# Side-chain changes in a nanobody modelled against an usherin fibronectin type-III domain

The starting design was a 119-residue nanobody (VHH) that lay across the strands and adjoining loops of a fibronectin type-III domain of human usherin. All structures and binding effects described here were computed, and none was tested experimentally.

Target sequence: NMDSPTLQVTGSESIEITWKPPRNPNGQIRSYELRRDGTIVYTGLETRYRDFTLTPGVEYSYTVTASNSQGGILSPLVKDRTSPS

Starting binder sequence: ELQLVESGGGLVQAGGSLTVSCAASGDLSRFNNVGWSRQAPGKERELVAEIIRGIFTLYADTVKGRFTISRDNAKNTLYLQMNSLKPEDTAMYYCAAFWNRGRRPKSHWGQGTQVTVSG

Predicted complex (target, then binder):
Amino acid sequence: NMDSPTLQVTGSESIEITWKPPRNPNGQIRSYELRRDGTIVYTGLETRYRDFTLTPGVEYSYTVTASNSQGGILSPLVKDRTSPS
Amino acid sequence: ELQLVESGGGLVQAGGSLTVSCAASGDLSRFNNVGWSRQAPGKERELVAEIIRGIFTLYADTVKGRFTISRDNAKNTLYLQMNSLKPEDTAMYYCAAFWNRGRRPKSHWGQGTQVTVSG
């Protein structure tokens, strides 16, 4: 019901994450939660996030959840690796 | 500092059931997100089930209809009832609570409890 976020490695210490709203939202989206390696790093209504001060050459995994007044939807996991320093 | 301690893991045959528990040292109702994640060897940690804002539940597609998350606020304990278990459910199961105050989310994780599904 929700596509994985799109990752763009923007350097050795940064990744830009973008996502689309769920295909079948069951009501108005009240928040998105972006997780990096299982830990929430962003909560809000935007559909993109710039993750910086990452470690060069390290693989990070991301998921996003979308929630509304009825419940939530979880994206599949996606991963990519920062550039070497 | 919030401490989370999982228990109840073990070996179970495919098709069986198991409940894992997560005892918290503090008030779980203060956290926006409380839930369970799992990590199998060689795989990324993935969200399994979550209670959002105390009342809304979310499940990974791979466990919908088989797993039920619940919480006992009086005991500060989070539960995951797992039914119709499959070998692919084998993993270390982690309890987590997430706090989003100020500019950065803060997370708390337990040490994990192993669930092994044979057959």

Residues were numbered sequentially along each chain, without an antibody scheme. Binder Asn33 (CDR1), Phe98 and Pro105 (CDR3) gathered around target Ile40. In CDR2, Glu50 formed a salt bridge with target Arg35, Arg53 hydrogen-bonded to target Ser31, and Phe56 and Leu58 covered the target from Ser69 to Leu74. The binder framework also took part: Glu44 paired with target Lys79, Leu47 rested on target Arg35, and Trp109 met target Gly38.

## N33A and R53S

The first variant shortened binder Asn33, which touched target Ile40, and binder Arg53, the partner of target Ser31. With the starting design as the baseline, the pair lowered predicted affinity and was not kept. No reliable pose emerged, so new contacts could not be assigned, and this variant alone could not separate the changes.

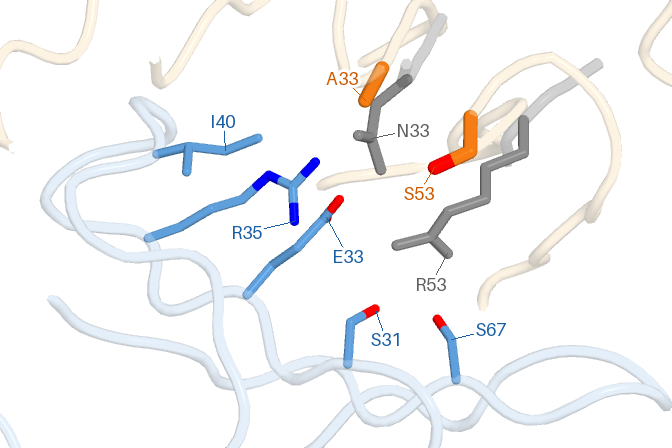
N33A and R53S, with old side chains in gray, new ones in orange, and target Ser31, Glu33, Arg35, Ile40 and Ser67 in blue. Here and below, any dashes link polar atoms that lie close in one sampled model; the text counts only contacts that most of the models share.

## R53A

Binder Arg53, hydrogen-bonded to target Ser31, was next replaced on its own by alanine. The change amounted to a predicted downgrade to binding, and the starting design remained the incumbent. The binder's placement was again uncertain. The long, charged side chain may have helped it settle, although not necessarily through that hydrogen bond.

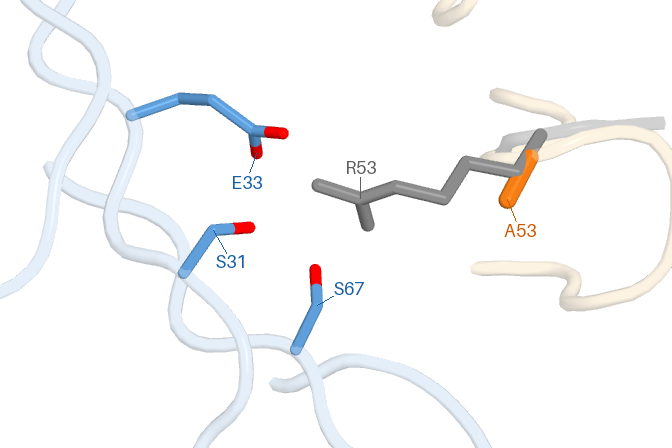
R53A beside target Ser31, Glu33 and Ser67.

## F98L

Leucine replaced binder Phe98, whose ring lay against target Thr39 and Ile40. In short, the prediction was much worse binding, and phenylalanine stayed. The variant could not be placed with confidence. Because leucine is also hydrophobic, the ring's size and flat shape probably mattered beyond its nonpolar character.

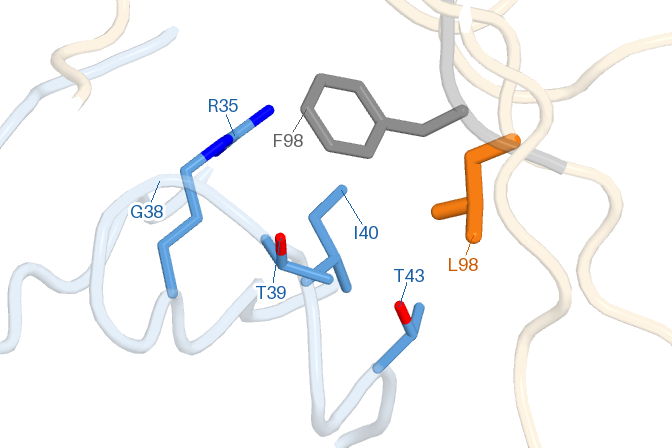
F98L near target Gly38, Thr39 and Ile40.

## N33E

Binder Asn33, in contact with target Ile40, became glutamate. With this change made, the binder was expected to bind far worse, and it was dropped. No dependable complex was obtained. One plausible cause was repulsion between the longer, negatively charged side chain and the target's nearby Glu33.

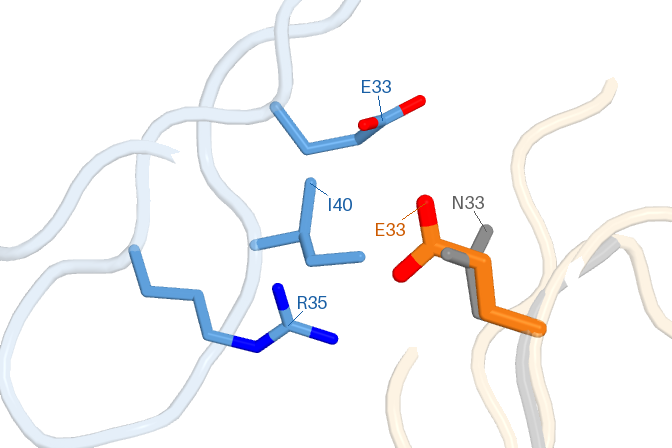
N33E, with the variant laid onto the earlier design's pose, near target Glu33, Arg35 and Ile40.

## F56A

Alanine replaced binder Phe56, which covered target Ser69, Gln70 and Gly71. The result was a better predicted binder than the incumbent, and F56A was carried forward.

Ala56 retained only the contact with target Gly71, while neighboring binder Ile55 came to rest on target Ser67 and Asn68. Binder Arg53 lost its hydrogen bond to target Ser31, suggesting that this bond was dispensable, and binder Leu58 left target Ile73. Removing the ring apparently let CDR2 sit more favorably.

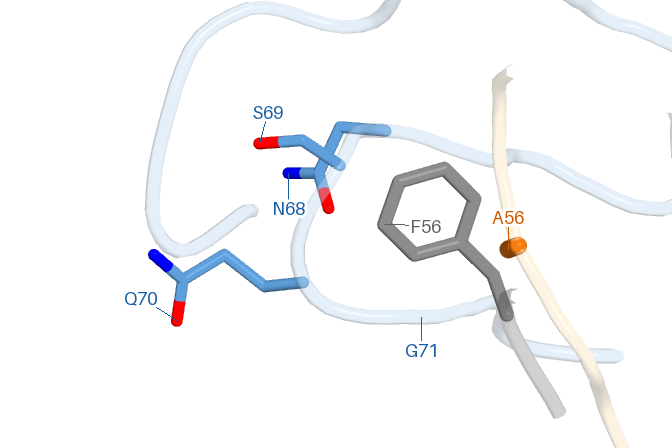
F56A against target Asn68, Ser69, Gln70 and Gly71.

## F98I and N100L

In the new incumbent, binder Phe98 touched target Ile40 and binder Asn100 touched target Thr43; they became isoleucine and leucine, respectively. Against that baseline, the pair reduced computed affinity and was discarded.

Both new side chains kept those partners, but binder Asn33 left target Ile40, and binder Trp109 lost its contact with target Gly38 and its hydrogen bond to target Thr39. The cost may have come from this loosening nearby, though neither change was isolated.

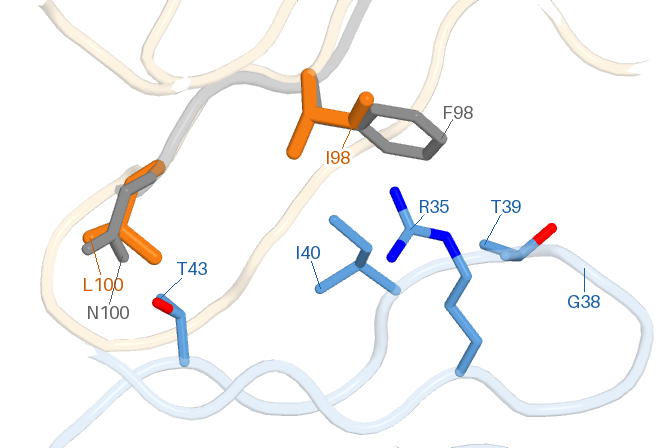
F98I and N100L near target Gly38, Thr39, Ile40 and Thr43.

## L58Q and F98I

Binder Leu58, lying on target Thr65 and Gly72, became glutamine, while isoleucine again replaced Phe98 over target Ile40. Together they were a large downgrade to modelled binding and were rejected. The variant had no trustworthy pose. A polar amide may have suited position 58 poorly, but its effect could not be separated from the loss of the ring.

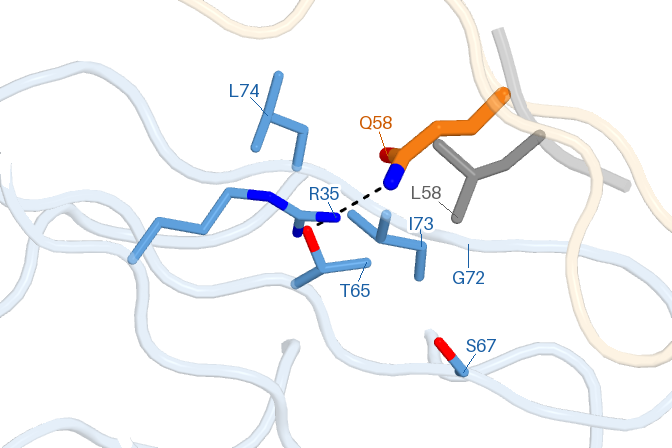
L58Q near target Thr65, Gly72, Ile73 and Leu74.

## L58I

Binder Leu58, on target Thr65 and Gly72, was exchanged for its isomer isoleucine. In brief, binding was predicted to be about the same, and the incumbent kept leucine. Ile58 touched the same residues, and binder Asn100 switched from packing against target Thr43 to hydrogen bonding with it. Position 58 seemed to tolerate different branching when size and hydrophobicity were preserved.

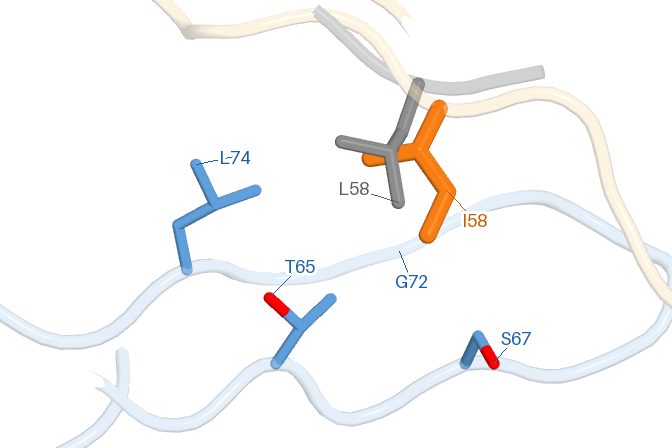
L58I beside target Thr65, Ser67, Gly72 and Leu74.

## R30K and A56F

Lysine replaced binder Arg30, which had no persistent target contact, and phenylalanine returned in place of Ala56, which touched target Gly71. So changed, the binder was expected to bind less well, and the incumbent stood.

Lys30 likewise found no steady partner. Phe56 again covered target Ser69 to Gly71 and binder Leu58 regained target Ile73, but binder Ile55 left target Ser67 and Asn68. This reversal of the earlier rearrangement suggested the ring as the cause, without excluding an effect of R30K.

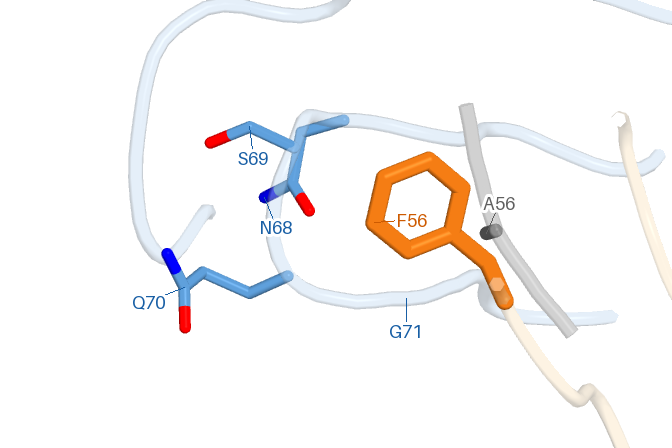
A56F against target Asn68, Ser69, Gln70 and Gly71.

## I55V and W99G

Binder Ile55, on target Ser67 and Asn68, was trimmed to valine, and binder Trp99, which had no lasting target contact, became glycine. This variant was a far better predicted binder than the incumbent and replaced it, so both changes joined F56A.

Val55 kept the old partners and added target Arg30 and Ser31, while Gly99 had no steady contact. Binder Arg101 took over from Asn100 at target Thr43, and binder Glu44 gained a hydrogen bond to target Ser61 and packing against target Lys79. Valine may have allowed a closer approach, and glycine may have let CDR3 rearrange, but their shares of the gain remained unknown.

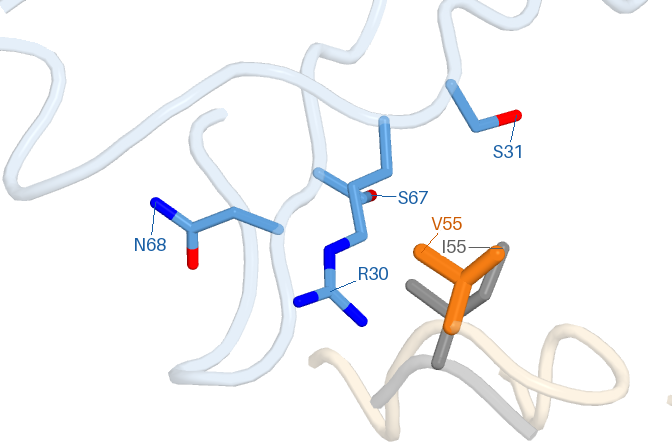
I55V among target Arg30, Ser31, Ser67 and Asn68.

## A56F

Phenylalanine was now restored alone at binder position 56, where alanine touched target Gly71. Relative to the incumbent, it sharply lowered predicted affinity, and alanine stayed.

The ring again spanned target Ser69 to Gly71, and binder Leu58 and Arg104 picked up packing with target Ile73 and Val41, respectively. Binder Glu44, however, lost its hydrogen bond to target Ser61. Bulk here probably disturbed the seating of the whole binder despite the added local contact.

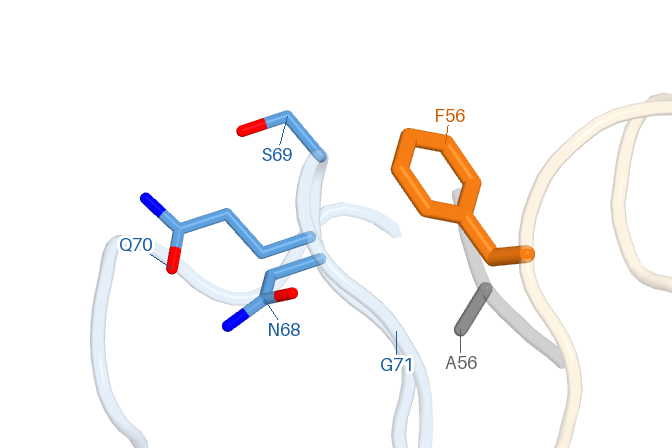
A56F, with the old binder laid onto the new pose, beside target Asn68 to Gly71.

## S107I

Binder Ser107 in CDR3, which only grazed target Thr39, became isoleucine. This was a severe downgrade to computed binding and was not adopted. No convincing pose was found, so contacts offered no explanation. A bulky, branched side chain may have crowded the interface edge or altered the shape of CDR3.

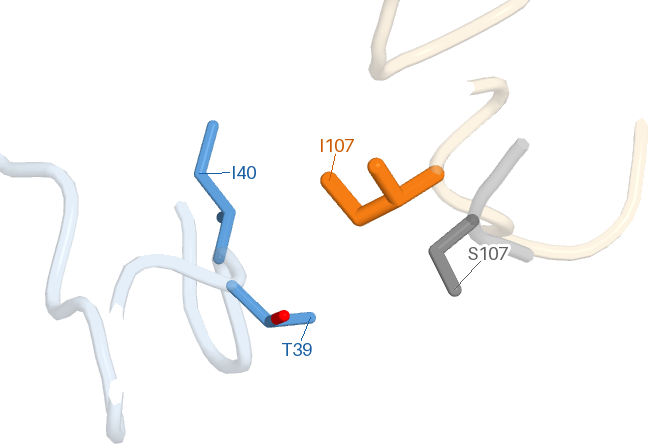
S107I near target Thr39 and Ile40.

## F98W

Binder Phe98, on target Thr39 and Ile40, was enlarged to tryptophan. Put briefly, far worse binding was predicted, and the incumbent was retained.

Trp98 kept those contacts, reached target Arg35 and hydrogen-bonded to the backbone of target Gly38. Binder Ile52 and Ser107 also gained contacts. Yet binder Glu44 lost its bond to target Ser61, and binder Val55 left target Ser31. The larger ring may have fitted locally at the expense of more distant parts of the interface.

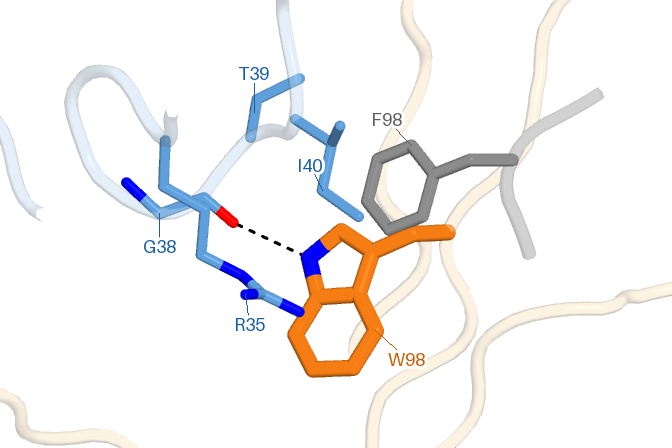
F98W among target Arg35, Gly38, Thr39 and Ile40.

## N33L and F98S

Leucine replaced binder Asn33, which by now hydrogen-bonded to target Glu33 as well as touching Ile40, and serine replaced binder Phe98 over target Thr39 and Ile40. With both changes made, the binder was expected to bind worse, and neither was kept.

Leu33 touched target Glu33 without the hydrogen bond, and Ser98 scarcely reached target Ile40. The pose shifted: CDR2 gained contacts with target Ser67, Gln70 and Ile73, while binder Glu44 lost its bond to target Ser61 and its packing against Lys79. Uncovering Ile40 was a likely cost, perhaps partly offset by the shift.

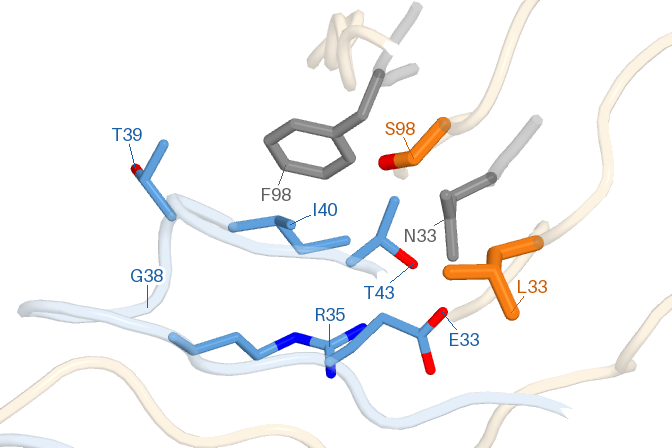
N33L and F98S near target Glu33, Thr39 and Ile40.

## E50M

Binder Glu50 formed a salt bridge with target Arg35 but also sat near the like-charged target Glu33. Methionine in its place gave a far poorer predicted binder than the incumbent and was set aside. The variant lacked a reliable pose. The salt bridge was presumably worth more than any relief from repulsion.

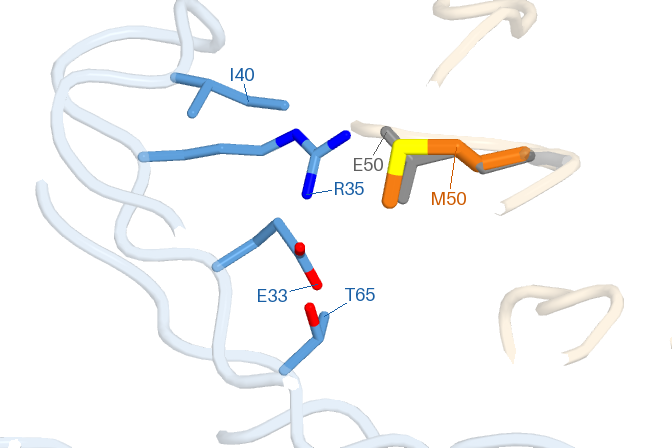
E50M, with the variant laid onto the earlier design's pose, near target Glu33 and Arg35.

## T57E and R103L

Binder Thr57, which brushed target Gly71, became glutamate, and binder Arg103, which lay against target Tyr49, became leucine. With the incumbent as the baseline, the pair greatly reduced predicted affinity and was not retained.

Neither new side chain held a target contact. Binder Val55 left target Arg30 and gained Gly71, the backbone of binder Gly54 hydrogen-bonded to target Arg30, and binder Glu44 lost its bond to target Ser61. Losing arginine's packing against the aromatic ring may have hurt, as may the added negative charge; the two were not separated.

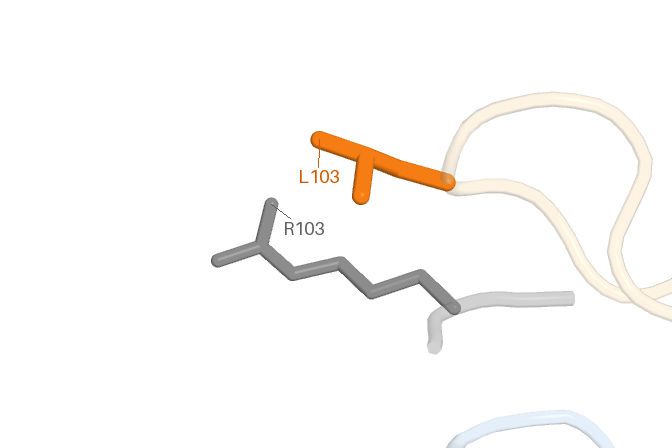
R103L, with the old binder laid onto the new pose and no target residue close enough to be drawn.

## The final design: I55V, F56A and W99G

The best design overall carried I55V, F56A and W99G. It was predicted to bind far better than the starting design, and its interface was modelled with confidence.

Final binder sequence: ELQLVESGGGLVQAGGSLTVSCAASGDLSRFNNVGWSRQAPGKERELVAEIIRGVATLYADTVKGRFTISRDNAKNTLYLQMNSLKPEDTAMYYCAAFGNRGRRPKSHWGQGTQVTVSG

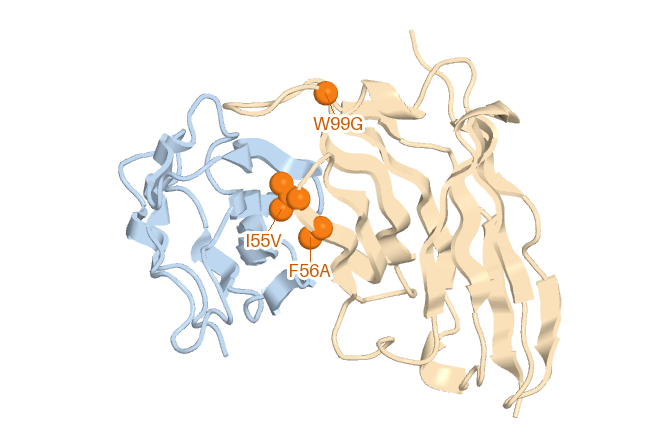
The whole final complex, with the target in pale blue, the binder in pale orange and the side chains that differ from the start as orange spheres.

## What the predictions favored

The favored binder covered target Ile40 with Asn33, Phe98 and Pro105, and paired Glu50 with target Arg35. Phenylalanine suited position 98 best, since every variant with a smaller or larger residue there fared worse. In CDR2, the predictions favored alanine at 56 over target Gly71, leucine or isoleucine at 58 over target Gly72, and valine at 55, which was tested only together with glycine at CDR3 position 99.

Other modelled contacts were never probed individually. Binder Glu44 engaged target Ser61 and Lys79, and binder Trp109 hydrogen-bonded to target Thr39. In CDR3, Arg101 bonded to target Arg30 and Ser31, Gly102 and Arg104 made backbone hydrogen bonds with target Thr43 and Val41, Arg103 lay on target Tyr49, and Arg104 paired with target Asp51.

The predictions disfavored a phenyl ring at binder position 56, glutamate at 33, isoleucine at 107 and loss of the acid at 50. Overall, they favored a compact CDR2 and a preserved aromatic and charged center over larger side chains that added local contacts.